# Fitting a minibinder to a DUF6378 protein

A surface that mixes aromatic and aliphatic side chains with charges and exposed backbone poses a double problem: a binder has to cover the oily parts without leaving polar groups buried and unpaired. Here that surface belongs to a DUF6378 domain-containing protein from Humphriesvirinae, and the binder is a helical miniprotein of 76 residues. All structures and binding effects below are computed predictions, not measurements.

Target sequence: MNILQSPIDNAPAILQEASRCIAARAHERDKESERSMSRCVAAFNAMYDLNLTEEQGWMFMVFLKAARASGGAFKLDDYVDGSAYFALAGEAAIPHPQMKLSLSTSELVKKHMEHFGIPASKEQI

Starting binder: SEERRRRGREFVRALNEAYAALRSGDLRLLHEASTNFARAFGRLFFTPEEAEELVESLLAGEDFADAMRRIARERQ

Co-folded model of the target and the binder:
């Protein structure tokens, strides 16, 4: 485990932690997580007659973290999570779909969608 | 409905403005655009007053999904 992990107090350390979060979830929940973001975006598109891409779904999460980070008390996780979401957005944006899946896939998608509590049901309200 | 489609278009505009703000490198602009984005998102589900409550909760440091669930529960 990471019991000897240095304090996260610089940009490389933040990026390393974001990478670790993505990698730690890679091993078993990848396929479910990937399909979860795609399903969430598809549900929003159908509900609101939109054409959002999976990249835009991840950027949605980036912008929420940016808004929260600017307004509230300091929380390091906002920047760790924002970095992870932005990396996932970049992965989704790669022009060739097969290249999109060539590395670790979107391992944290399912966890983060459930974290918002929105994508699970289209008729929640 | 036409109102739902209008709110969807406003949401996409807010998303695109947040993208532009991010590319600008101007942190004040990014904060403003991201806050407007959160407001536009809240207006997809809630009244304008509830959407403002959602934004205020986000800026006060409450988890966005928790705030969404709480406000949804309050309106029943």
């Amino acid at each position: 485990m990471n019991i000897l992990q240095s304090p996260i107090d610089n940009a490389p350390a933040i990026l390393q932690e974001a990478s670790r979060c993505i990698a730690a979830r890679a091993h078993e929940r990848d396929k479910e997580s990937e399909r979860s973001m795609s399903r969430c975006v598809a549900a929003f598109n159908a509900m609101y007659d939109l054409n959002l891409t999976e990249e835009q779904g991840w950027m949605f999460m980036v912008f929420l973290k940016a808004a929260r980070a600017s307004g509230g008390a300091f929380k390091l996780d906002d920047y760790v999570d924002g970095s992870a979401y932005f990396a996932l957005a970049g992965e989704a944006a790669i022009p060739h779909p097969q290249m999109k899946l060539s590395l670790s896939t979107s391992e944290l998608v399912k966890k983060h969608m459930e974290h918002f509590g929105i994508p699970a049901s289209k008729e929640q309200i | 409905s036409e109102e739902r489609r209008r709110r969807g278009r406003e949401f996409v505009r807010a998303l695109n403005e947040a993208y532009a703000a991010l590319r600008s490198g101007d942190l004040r602009l990014l904060h403003e655009a991201s806050t407007n984005f959160a407001r536009a998102f809240g207006r997809l589900f809630f009244t304008p007053e509830e959407a403002e409550e959602l934004v205020e909760s986000l800026l006060a440091g409450e988890d966005f999904a928790d705030a969404m669930r709480r406000i949804a529960r309050e309106r029943q």

Each mutant is made from the running best and compared with it, and its substitutions carry forward only if it takes over that role. Substitutions are always in the binder, and target residues are labelled as such.

1. What does L58K do to a helix 3 leucine that rests against target R68? The mutant ranks worse, and its position on the target is uncertain. Repulsion between the new lysine and the arginine is a likely cause.

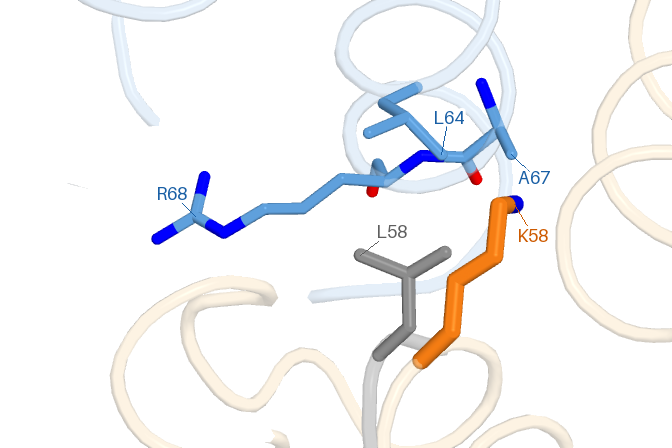
L58K laid onto the earlier pose, with the old side chain gray, the new one orange and target L64, A67 and R68 blue. Dashes in these pictures mark polar contacts in a single prediction; the text counts only contacts that most of the models share.

2. How does L59Q fare, where the leucine touches target G71 and shares a backbone hydrogen bond with target G72? It is predicted to be harmless, with no gain. Glutamine only grazes target A67, S70 and G71, while binder L15 and L30 lose touch with target Q56 and A66, respectively. The contacts do not explain why these losses cost so little.

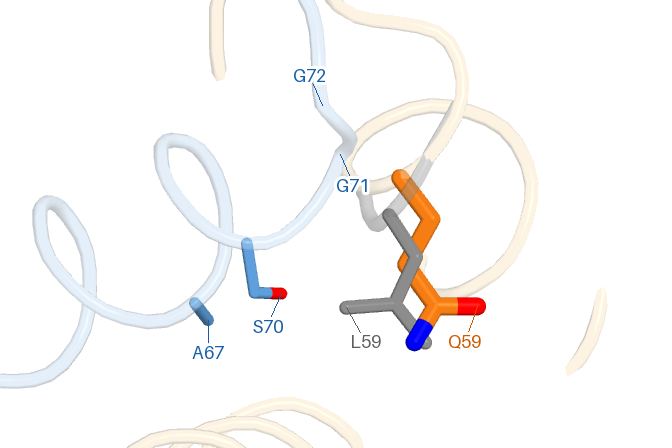
L59Q beside target A67, S70, G71 and G72.

3. What follows from R9Q, at a helix 1 position with no lasting target contact? The rank stays about the same. Glutamine finds no steady partner either, which probably explains the tolerance.

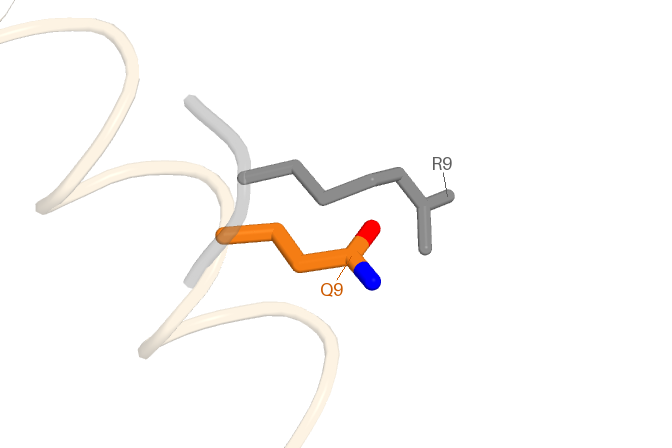
R9Q, with no target residue near enough to draw.

4. What happens with R4K/F41E, when R4 lies against target Y48 and F41 against target F44 and F60? The pair is predicted to destabilize the complex, and no reliable binding geometry emerges. Burying a carboxylate among aromatic rings is probably costly, although the lysine may contribute.

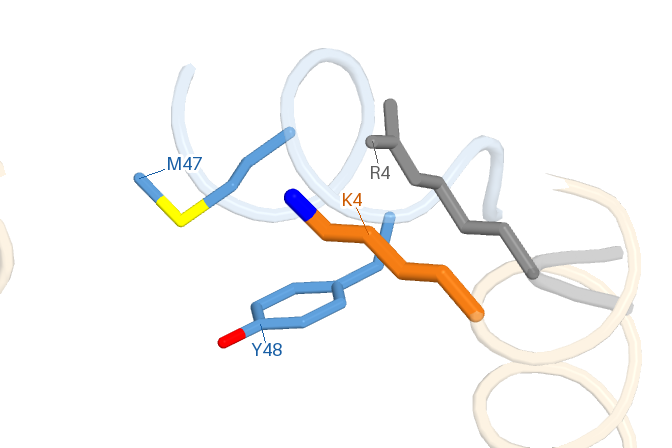
R4K near target M47 and Y48.

5. How does N16R/F45L/R69K compare, given that only F45 reaches the interface, brushing target F44 and Y48? It ranks about level, so the starting design remains the running best. L45 still skims target Y48 and the other two make no steady contact, suggesting that all three positions are peripheral.

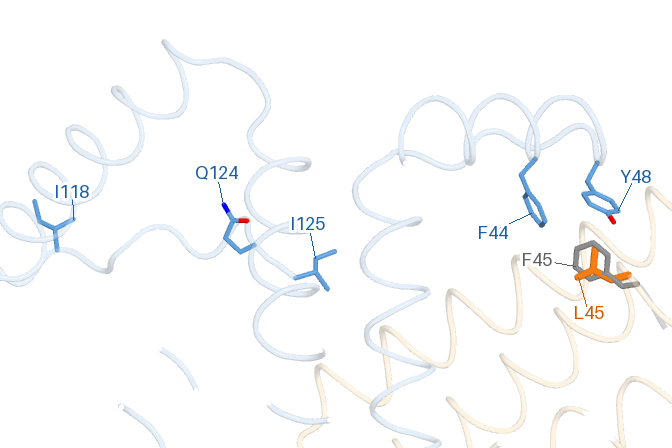
F45L with target F44, Y48, I118, Q124 and I125.

6. What comes of R9Y/L58E, which replaces an arginine outside the interface and the leucine beside target R68? The mutant is predicted to bind more weakly and cannot be placed with confidence. Glutamate might have paired with the target arginine, but together with L58K this result hints that position 58 prefers an uncharged packing surface. An effect of R9Y cannot be excluded.

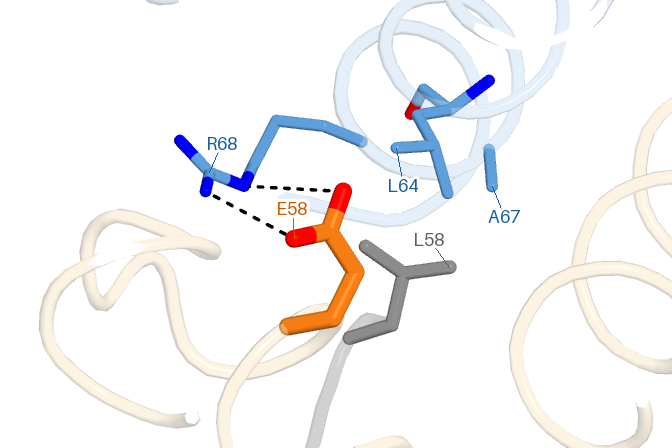
L58E beside target L64, A67 and R68.

7. What is the effect of F11Y, which adds a hydroxyl to a helix 1 ring touching target F60? It is predicted to bind far more tightly and becomes the running best. The tyrosine lies against target F44 and L52 instead. No hydrogen bond to the target appears for the hydroxyl, so a reseated ring may account for the gain.

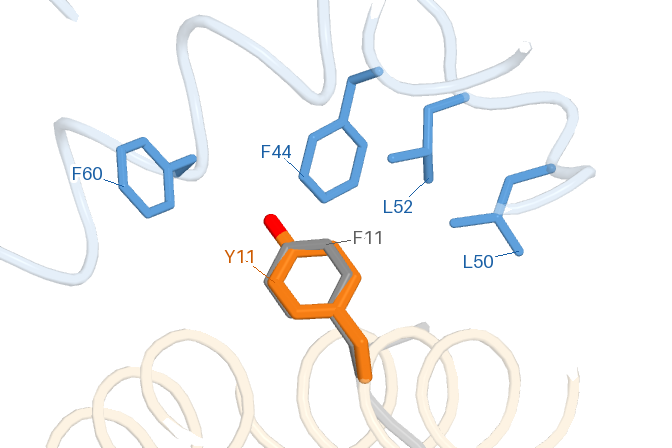
F11Y among target F44, L50, L52 and F60.

8. How does A18V/L30F fare, where both original residues touch target F63 and L30 also meets target A66? It ranks far worse, with no dependable placement. Both side chains grow, so crowding around target F63 is plausible, though neither substitution is tested alone.

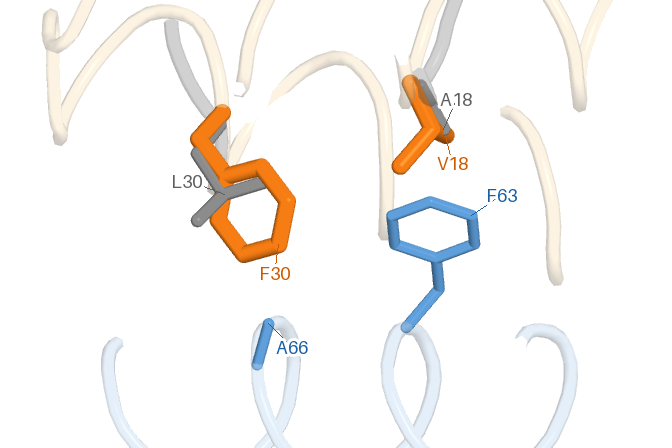
A18V/L30F laid onto the earlier pose beside target F63 and A66.

9. What does L15M/H31T do, with L15 against target Q56 and F63 and H31 against target S70? It is predicted to be harmful. Methionine keeps target Q56 but loses the aromatic contact, threonine stays on target S70, and the backbone of binder G61 gains a hydrogen bond to target K75. Poorer cover of target F63 may outweigh that bond, or the histidine may be missed.

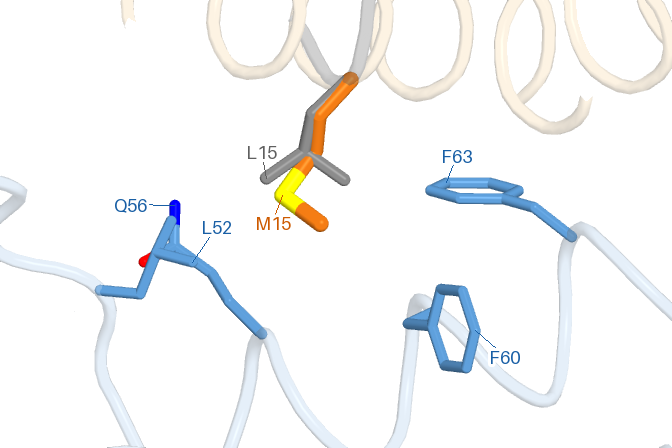
L15M near target L52, Q56, F60 and F63, with the old binder laid onto the new pose.

10. What happens when Y19R replaces the tyrosine resting on target M59 and F63? The mutant is predicted to bind far more weakly, and its orientation is unresolved. In this version of the binder, the ring may supply packing that a flexible, charged side chain cannot replace.

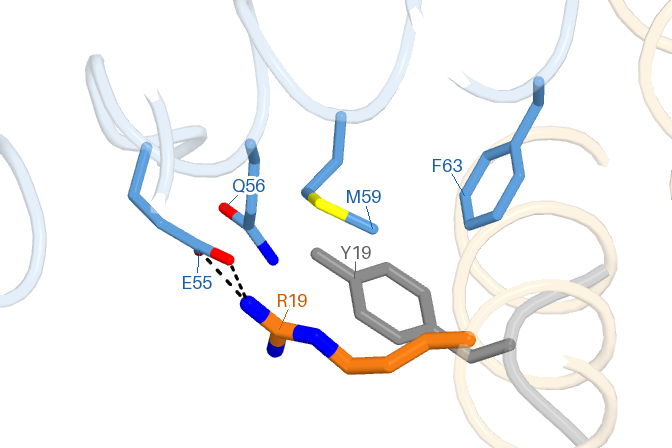
Y19R with target E55, Q56, M59 and F63.

11. How does R4E, a charge reversal at the residue touching target Y48, affect the design? It is predicted to destabilize the complex greatly. Glutamate retains that contact and the backbone of binder G61 bonds to target K75, so the contacts do not explain the drop. Repulsion from target D49 is one possibility.

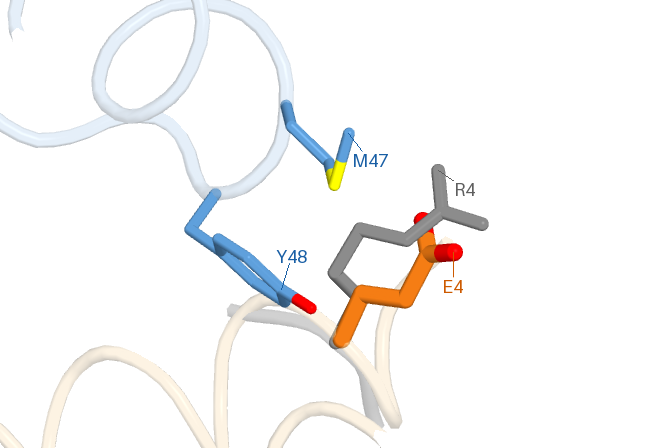
R4E next to target M47 and Y48.

12. What about Y11I/Y19R, where Y11 meets target F44 and L52 and Y19 meets target M59 and F63? This mutant ranks far worse and yields no trustworthy arrangement. Y19R already causes a large drop alone in this background, so little can be inferred about isoleucine.

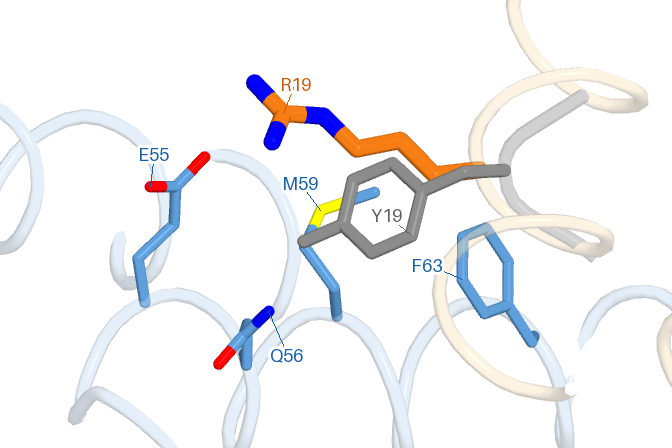
Y19R from the double mutant, near target E55, Q56, M59 and F63.

13. What follows from F37R/F41L, when both helix 2 rings touch target F60, with F37 also reaching target F63 and F41 target F44? The pair is predicted to be very harmful, leaving the binding mode uncertain. A charge in this aromatic patch is a likely burden, and losing the ring at 41 may add to it.

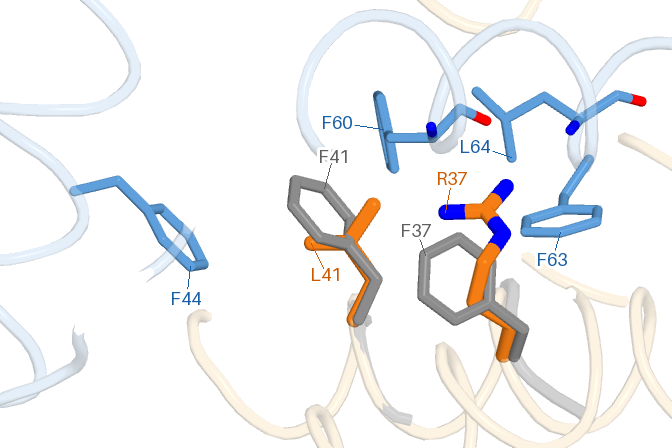
F37R/F41L laid onto the earlier pose among target F44, F60, F63 and L64.

14. How does H31F/L44F compare, given that H31 touches target S70, while binder L44 sits against target F44 and Y48 and bonds to the latter through its backbone? It ranks far worse, and no convincing fit is found. The new rings may be too bulky, or position 31 may need polarity.

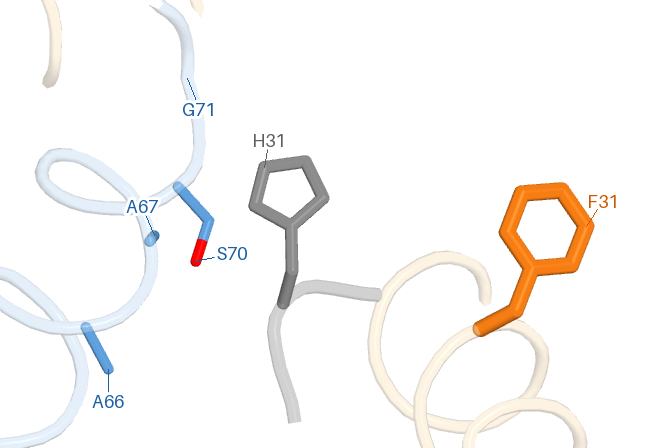
H31F laid onto the earlier pose near target A66, A67, S70 and G71.

15. What does L22F/F37N/L58Y do, where L22 contacts target F63 and F86, F37 target F60 and F63, and L58 target R68? It is predicted to stabilize the complex, and all three substitutions join Y11 in the running best. F22 keeps the same partners, while N37 retains only target F60. Y58 lies along target L64 and R68, hydrogen-bonds to the backbone of target L64 and K65, and bonds through its own backbone to target R68. Elsewhere, binder Y11 and L15 reach target F60, H31 bonds to target S70, and L30 leaves target F63. Tyrosine's blend of packing and hydrogen bonding is an appealing explanation, but the credit belongs to the set.

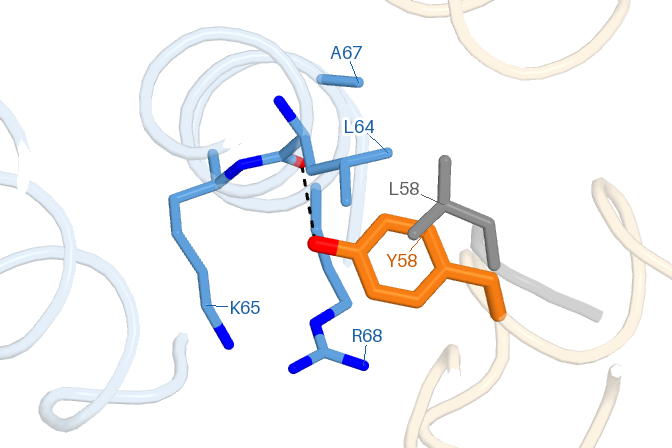
L58Y beside target L64, K65, A67 and R68.

16. What comes of L27P, at a helix 2 leucine that just brushes target S70? It is predicted to be harmless but is not carried forward. Proline makes the same faint contact, and may be tolerated because it seems to sit near the start of the helix, where its missing amide hydrogen matters less.

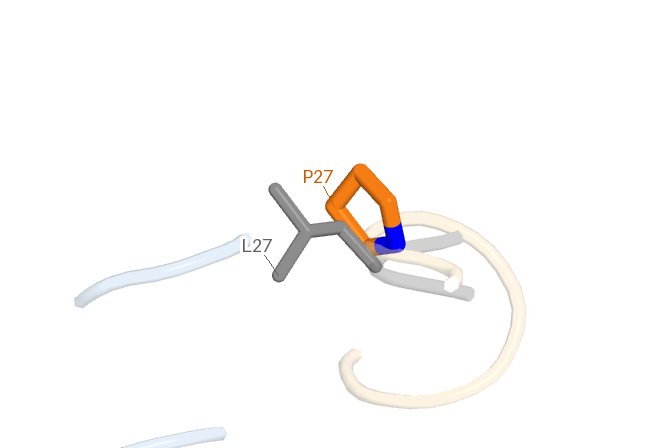
L27P, with no target residue close enough to show.

17. How does R5F/Y19R fare, now that R5 touches target D49, and Y19 hydrogen-bonds to target E55 while contacting target Q56, M59 and F63? It is predicted to be helpful and becomes the running best. F5 covers target Y48 and D49, R19 forms a salt bridge with target E55 while staying on target F63, and binder V12 gains target L52. The contrast with mutant 10 suggests that context matters: the substitutions from mutant 15 may position arginine to reach the glutamate, or F5 may offset its cost.

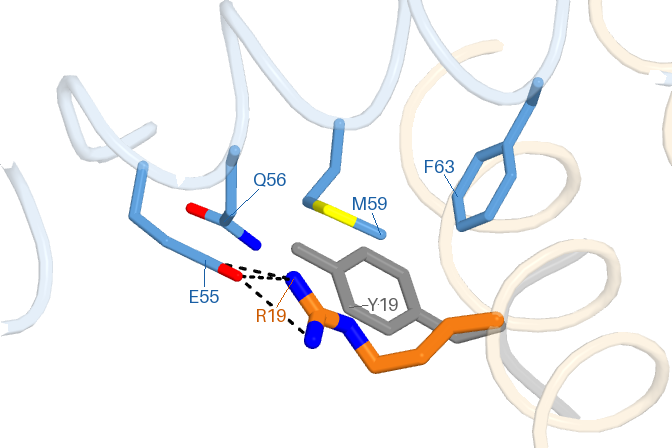
Y19R alongside target E55, Q56, M59 and F63.

18. What happens when Y11F removes the hydroxyl from the ring touching target F44, L52 and F60? The rank is essentially unchanged, and Y11 stays. Phenylalanine keeps target F44 and F60 but loses target L52, and the backbone of binder G61 bonds to target K75. The remodelled interface apparently depends less on the hydroxyl than it did in mutant 7.

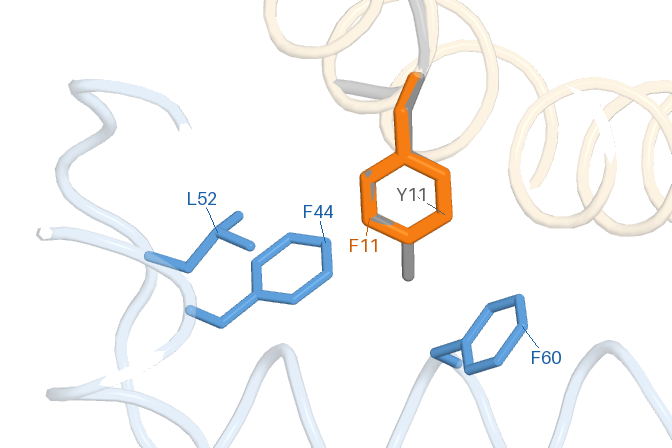
Y11F among target F44, L52 and F60.

19. What is the effect of V12F/A18M/R19T, where V12 meets target L50 and L52, A18 and R19 touch target F63, and R19 pairs with target E55? The mutant is predicted to bind far more weakly and has no reliable placement. Larger residues at 12 and 18 may overfill their spaces, and threonine cannot form the salt bridge, but these effects are not separated.

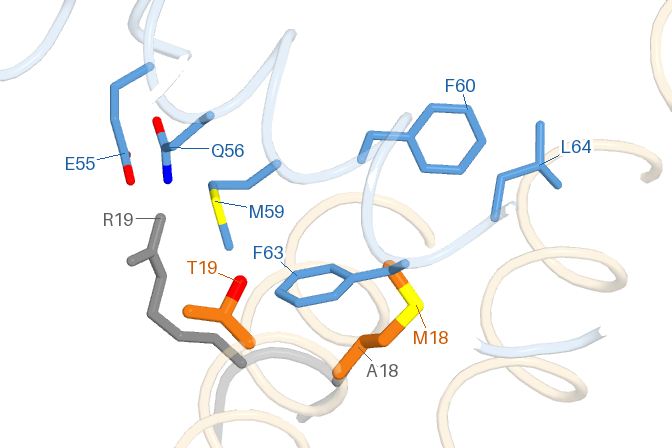
A18M/R19T laid onto the earlier pose near target E55, Q56, M59, F60, F63 and L64.

The overall best is mutant 17, which carries R5F/F11Y/Y19R/L22F/F37N/L58Y. It ranks far better than the start, and its interface is predicted with confidence.

Final binder: SEERFRRGREYVRALNEARAAFRSGDLRLLHEASTNNARAFGRLFFTPEEAEELVESYLAGEDFADAMRRIARERQ

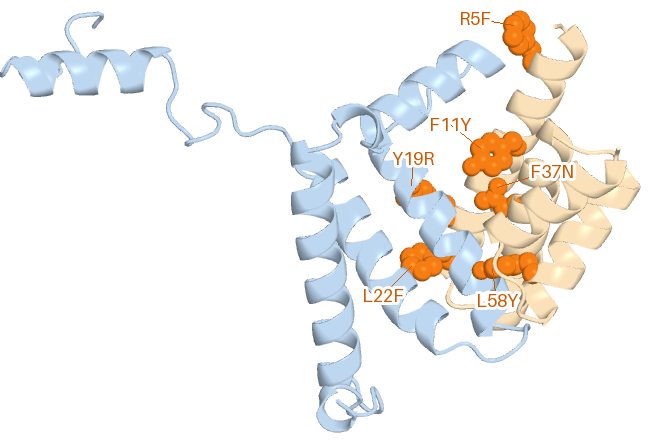
The final complex, with the target pale blue, the binder pale orange and side chains that differ from the start as orange spheres.

The predictions favor close, mostly nonpolar cover of target F44, F60 and F63. The binder supplies it with tyrosine or phenylalanine at 11, leucine at 15, a small alanine at 18 and phenylalanines at 22 and 41, while 37 can accept a neutral asparagine. Around target Y48, the favored design holds R4, F5 and L44. Its polar partners include Y58 for the backbone of target L64 and for target R68, H31 for target S70, and R19 for target E55, although that arginine is favored only in the later combination.

The predictions argue against a charge at 58 or an acid at 4. Less directly, because the evidence comes from combined substitutions, they also discourage charges at 37 and 41 and extra bulk at 12, 18, 30, 31 and 44.